Reshaping a nanobody against a DUF4160 protein

A surface that mixes aromatic rings, exposed backbone and charges of both signs poses a chemical problem: a binder must cover the nonpolar patches while replacing the water it strips from the polar groups between them. The target here, a DUF4160 domain-containing protein from the Bacteroidota/Chlorobiota group, offered such a surface, built mostly of strands and loops. The binder was a 121-residue nanobody. All structures and changes in binding described below were predicted by computation, and none was measured.

Target sequence: MPTVFEILGYRFFFYSNESNEPIHVHVEKGDAEAKIWMNPILEQYAYGFKSRERKEIIKLAKENSDKIIKSWNEHFKK

Starting nanobody: QVQLQESGGGLEQPGGSLRLSCATSGVIFSDILPGWYRQAPGKQRELVATFTESGGILYADFVEGRFTISRDNAKNTVYLQMNGLRPEDTAVYYCHAIGIKERRRRLPHYWGQGTQVTVSS

Residues are numbered sequentially along each chain, not by an antibody convention. In the starting model, the binder's CDR2 loop lay along target residues E43 to A46, and CDR3 reached target Y45 and Y47. The framework met target N20, E21, P22 and W37. Every substitution was made in the binder, and each variant was compared with its parent, the best design up to that round.

Round 1. The substitution I57->Y changed a CDR2 residue that only grazed target L42. When it was introduced into the parent, predicted binding declined. The variant could not be placed reliably on the target, so no contacts explained the loss. The starting design remained the parent.

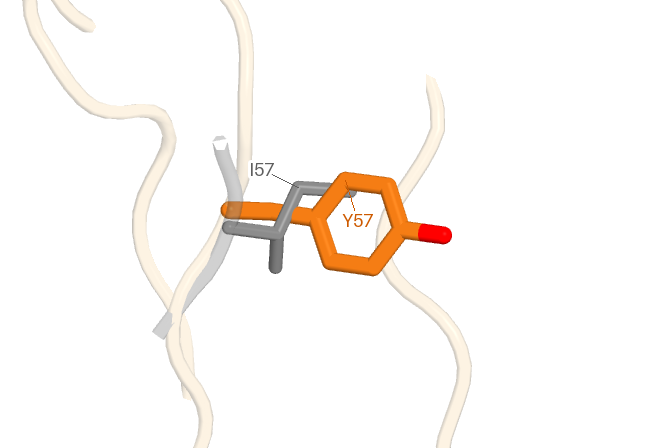
I57->Y laid onto the parent's pose, with the old side chain gray and the new one orange; target residues, blue in these close-ups, are too distant to be drawn here. The close-ups each come from a single predicted structure, whose polar contacts are dashed; the text goes by what most predictions agree on, which may be fewer bonds.

Round 2. T50->L replaced a CDR2 threonine that hydrogen-bonded to target Q44. The variant's predicted affinity was lower than the parent's, and it was discarded. Its pose was uncertain, but leucine is larger and has no hydroxyl, so it may have crowded the glutamine while depriving it of a partner.

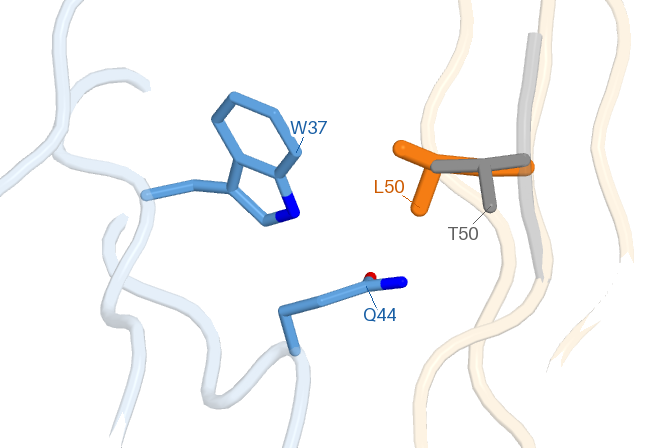
T50->L with target W37 and Q44.

Round 3. T50->S, R103->L and R106->N were made together. Binder T50 had bonded to target Q44, while in CDR3, R103 had rested against target Y47 and R106 against target Y15. With all three in place, the binder was predicted to underperform the parent, and none was kept. No dependable pose emerged. Serine retained a hydroxyl but lacked threonine's methyl group, and two positive charges disappeared, so the loss could not be assigned to any one change.

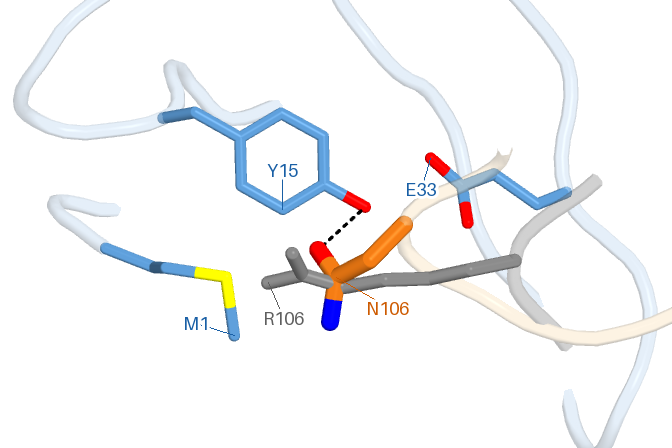
R106->N with target M1, Y15 and E33.

Round 4. F51->Y added a hydroxyl to a CDR2 residue that bonded to target Q44 through its own backbone. The substitution had essentially no effect on predicted binding. The backbone bond persisted, and new contacts of binder Y37 with target E21 and binder T52 with target L42 brought no clear benefit. The ring itself made no target contact, which probably explained the tolerance. The parent kept F51.

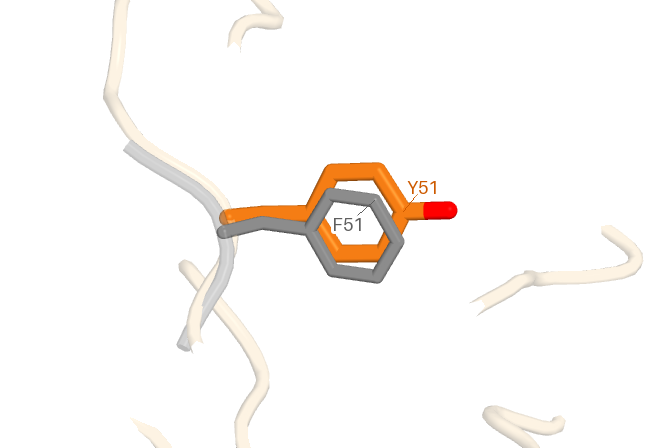
F51->Y, with no target residue near enough to be drawn.

Round 5. R106->K exchanged the CDR3 arginine lying against target Y15 for another basic residue. The modelled interaction gained strength over the parent's. K106 itself had no lasting contact with the target. Elsewhere, binder S54 settled against target E43 and formed a backbone-to-backbone hydrogen bond with it, and binder R105 no longer sat near the like charge of target R11. The benefit therefore seemed indirect, perhaps a small adjustment of the loops. This variant became the parent.

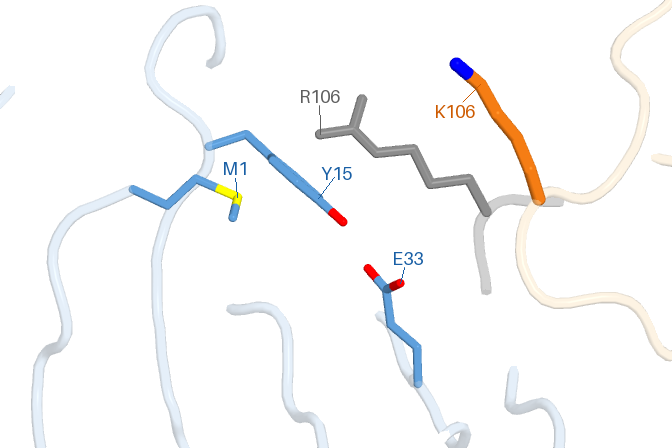
R106->K with target M1, Y15 and E33.

Round 6. I57->Y was made in the new parent, where the isoleucine still brushed target L42. Upon this substitution, the complex was predicted to form less readily. Once more the binder's placement was uncertain and the cause unclear. Tyrosine had now been disfavored here in two backgrounds, and I57 stayed.

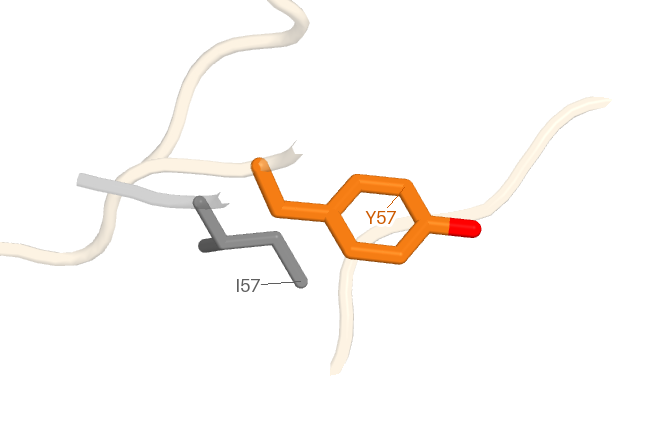
I57->Y, with no target residue within drawing range.

Round 7. L58->F altered a CDR2 leucine that lay against target P22 and W37. When phenylalanine was introduced, predicted binding improved. The ring kept both contacts and extended to target N39, P40 and L42, although binder S54 lost its hydrogen bonds and packing with target E43. A broad, flat side chain probably covered this patch of tryptophan, prolines and leucine more completely, burying enough nonpolar surface to outweigh those losses. F58 was carried forward.

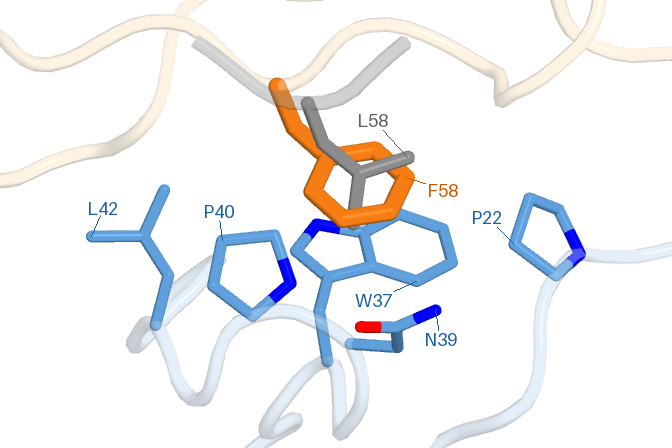
L58->F with target P22, W37, N39, P40 and L42.

Round 8. E53->T, R104->L and R105->K were combined. Binder E53 had paired its backbone with target Q44, leaned on target Y45 and bonded to the backbone of target A46, while sitting near the like charge of target E43. Binder R104 had made a backbone hydrogen bond to target Y47, and R105 a salt bridge with target E28. The variant's predicted affinity was similar to the parent's. T53 kept the Q44 and Y45 contacts, lost the A46 bond and replaced the repulsion with a hydrogen bond to target E43. Binder I98 gained contact with target Q44, but neither L104 nor K105 engaged the target consistently. Gains and losses may have cancelled, and the parent was unchanged.

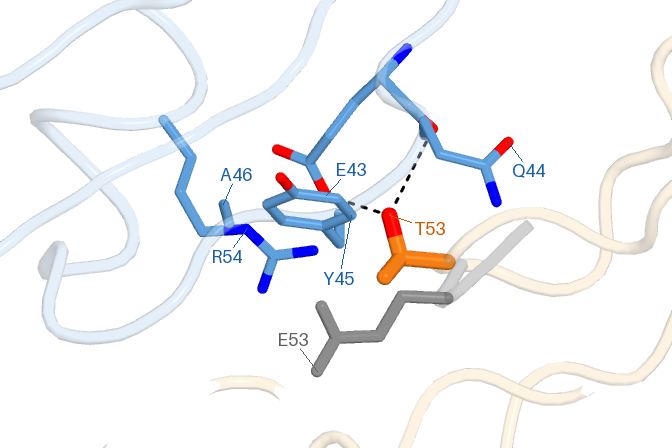
E53->T with target E43, Q44, Y45, A46 and R54.

Round 9. F58->N put a small amide where the ring had covered target P22, W37, N39, P40 and L42. With N58 in place, the binder was predicted to fall far short of the parent, and no trustworthy pose was found. Asparagine presumably covered little of the patch and offered polar groups to a largely nonpolar surface. F58 was retained.

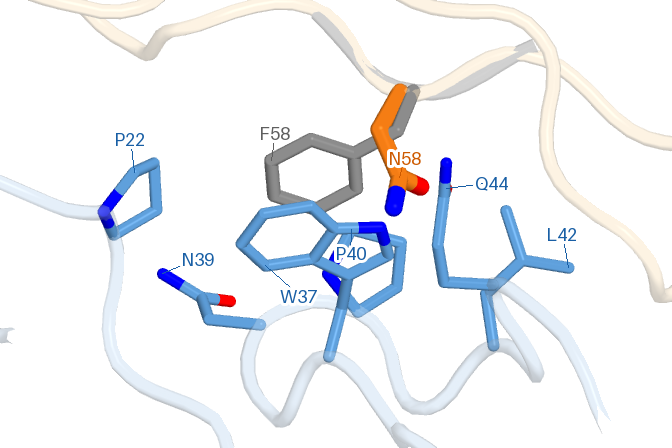
F58->N laid onto the parent's pose, with target P22, W37, N39, P40, L42 and Q44.

Round 10. S54->R changed a CDR2 serine that by now had only marginal contact with target E43. The substitution improved predicted binding. The arginine formed a salt bridge with target E43 and lay against target R54 despite their like charges, while binder D61 gained a hydrogen bond to target N39. Arginines can stack their flat guanidinium groups, particularly when a nearby acid offsets the charge, and this may have made the arrangement favorable. The variant became the parent.

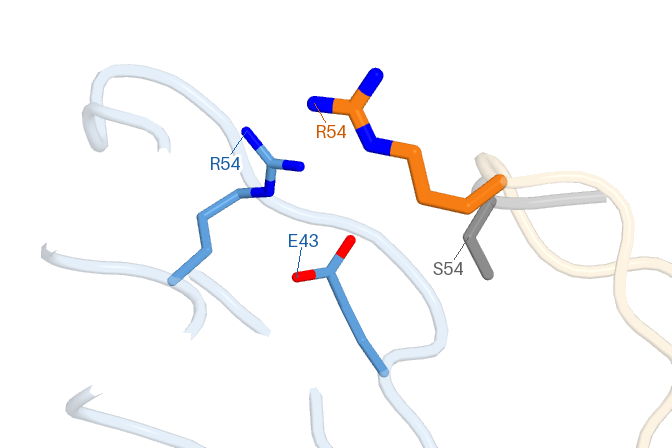
S54->R with target E43 and R54.

Round 11. T52->N, R54->Y and R103->F were introduced together. Binder T52 had touched target L42 and Q44, binder R54 had engaged target E43 and R54, and binder R103 had met target Y47 through packing and a backbone hydrogen bond. The modelled interaction lost much of its strength. N52 bonded to the backbone of target E43 and stayed against target Q44, but left L42. Y54 touched both of the arginine's partners and hydrogen-bonded to target R54, but could not form a salt bridge. F103 kept only the packing. Binder F58 also lost target P40, while binder L107 gained target Y47. Lost charge and a looser CDR2 fit were both plausible causes, though neither was isolated. The set was dropped.

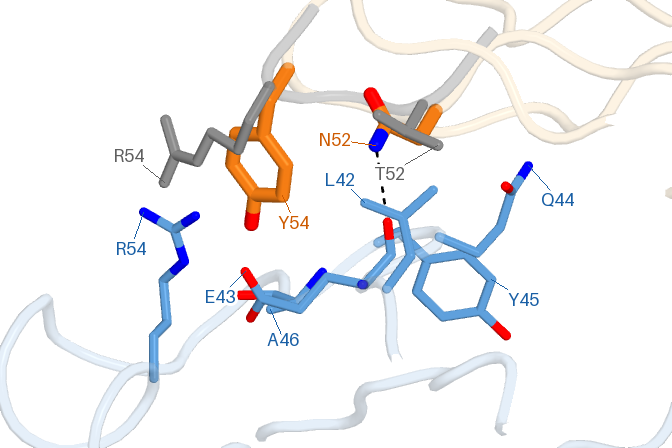
R54->Y and T52->N with target L42, E43, Q44, Y45, A46 and R54.

Round 12. E53->D, R103->K and K106->R each preserved charge. Binder E53 had contacted target Q44, Y45 and A46 close to target E43, R103 had engaged target Y47, and K106 had lacked a regular partner. Upon these substitutions, the complex was predicted to form more readily. D53 kept the glutamate's contacts, packed against target E43 despite the repulsion, and added a salt bridge to target R54. K103 stayed against target Y47, formed a salt bridge with target E33 and bonded to the backbone of target D31. The restored R106 only skimmed target E33. Binder I98 and L107 gained contacts with target Y45 and Y47, respectively, and binder D61 lost its bond to target N39. The new salt bridges offered a likely explanation, but no single substitution could be credited. All three passed into the parent.

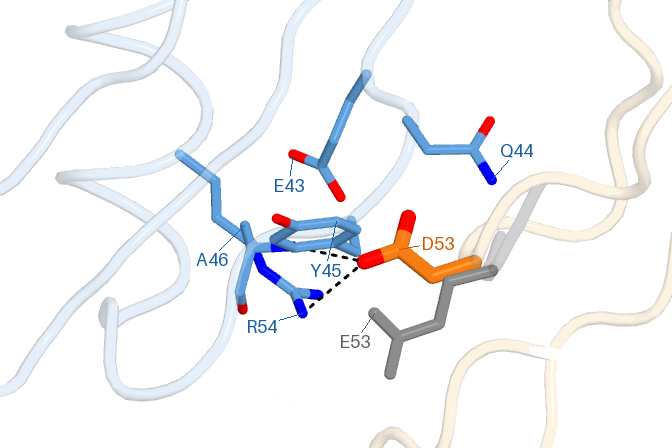
E53->D with target E43, Q44, Y45, A46 and R54.

Round 13. T52->R replaced the threonine nestled against target L42 and Q44. When it was introduced, predicted binding declined sharply. R52 kept the L42 contact and bonded to the backbone of target E43, but lost target Q44. Binder D53 drew away from target E43, and binder R45 lost its backbone bond to target N20. Like asparagine earlier, arginine touched only one of threonine's two partners, suggesting that the compact, branched shape mattered more than an added hydrogen bond. T52 stayed.

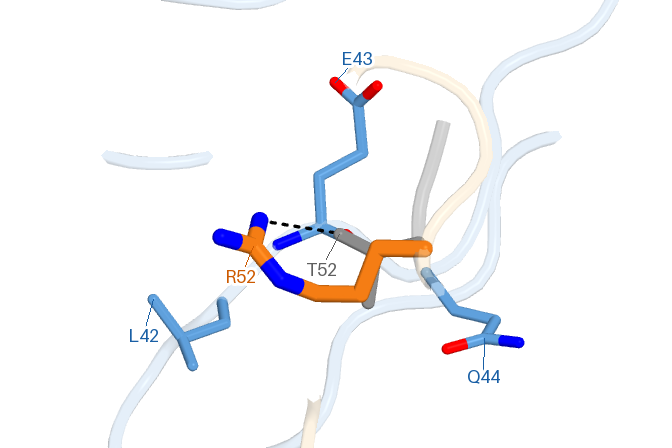
T52->R with target L42, E43 and Q44.

Round 14. T50->Y exchanged the threonine bonded to target Q44 for a large aromatic residue. The variant's predicted affinity was far lower than the parent's. Y50 pressed against target Q44 without bonding to it, binder F58 lost target N39 and P40, and binder K103 lost its bond to target D31. The ring probably held its hydroxyl too far out and pushed neighboring contacts apart. The parent kept T50.

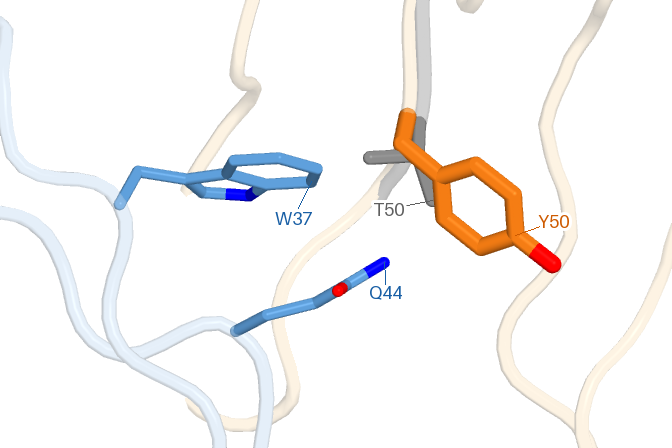
T50->Y with target W37 and Q44.

Round 15. F58->P substituted proline for the residue spanning target P22, W37, N39, P40 and L42. With P58 in place, the binder was predicted to underperform the parent by a wide margin, and its position could not be established. Although nonpolar, proline has little reach and constrains the backbone, so it may have both uncovered the patch and distorted CDR2. It was not kept.

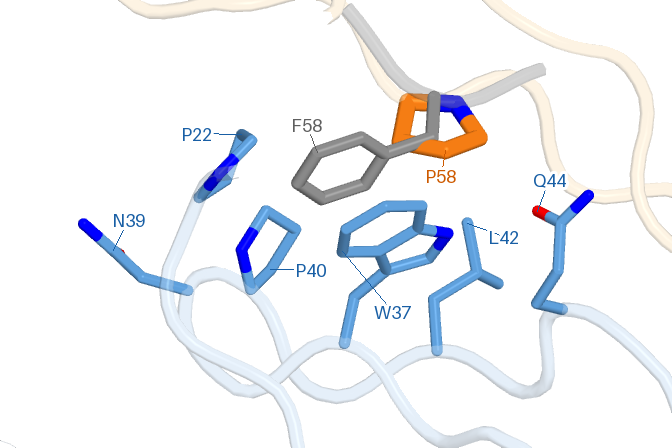
F58->P laid onto the parent's pose, with target P22, W37, N39, P40, L42 and Q44.

Round 16. R106->Y changed the CDR3 arginine at the fringe of target E33. The substitution greatly weakened predicted binding. Y106 made only slight contact with target Y15, the binder shifted on the target, and binder K103 lost its contacts with target D31 and E33. Since both lysine and arginine had served at 106 with little direct contact, a flexible, positive residue there may have helped to position CDR3. The variant was discarded.

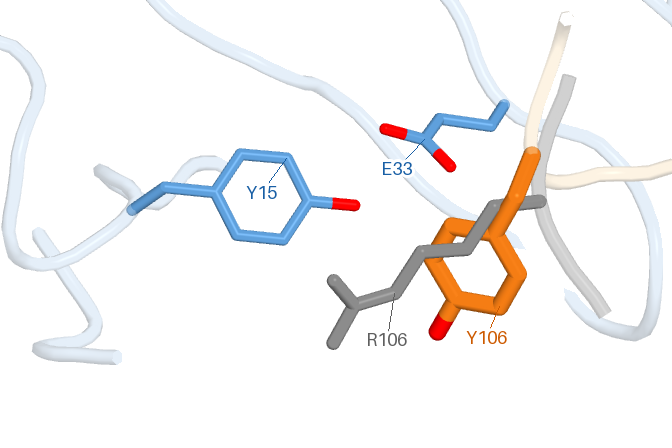
R106->Y with target Y15 and E33.

The best design overall came from round 12. It differed from the start by E53->D, S54->R, L58->F and R103->K, with position 106 back at arginine. Its interface was modelled with confidence, and its predicted binding was far better than that of the starting nanobody.

Final nanobody: QVQLQESGGGLEQPGGSLRLSCATSGVIFSDILPGWYRQAPGKQRELVATFTDRGGIFYADFVEGRFTISRDNAKNTVYLQMNGLRPEDTAVYYCHAIGIKEKRRRLPHYWGQGTQVTVSS

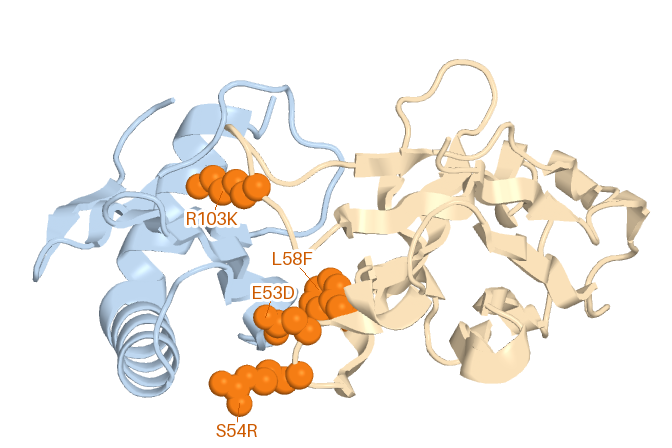
The whole final complex, with the target pale blue, the binder pale orange and the side chains that differ from the start as orange spheres.

For this target, the predictions favored an interface centered on CDR2. Binder position 58 called for a broad aromatic ring over target P22, W37, N39, P40 and L42. Threonine was preferred at 50 and 52, on a stretch whose backbone bonded to target Q44 through positions 51 and 53. Aspartate at 53 and arginine at 54 suited the oppositely charged target pair E43 and R54, although the aspartate was never tested alone and the arginine's salt bridge was absent from the final model. In CDR3, the favored design placed a lysine at 103 beside target D31 and E33, nonpolar I98 and L107 along target Q44, Y45 and Y47, and a basic residue at 106. Framework residues Y37, Q44, R45 and L47, never varied, held the target's N20 to P22 loop and W37. The predictions argued against bulkier residues at binder positions 50 and 52, asparagine or proline at 58, and tyrosine at 57 or 106, even though the last two positions made little direct contact.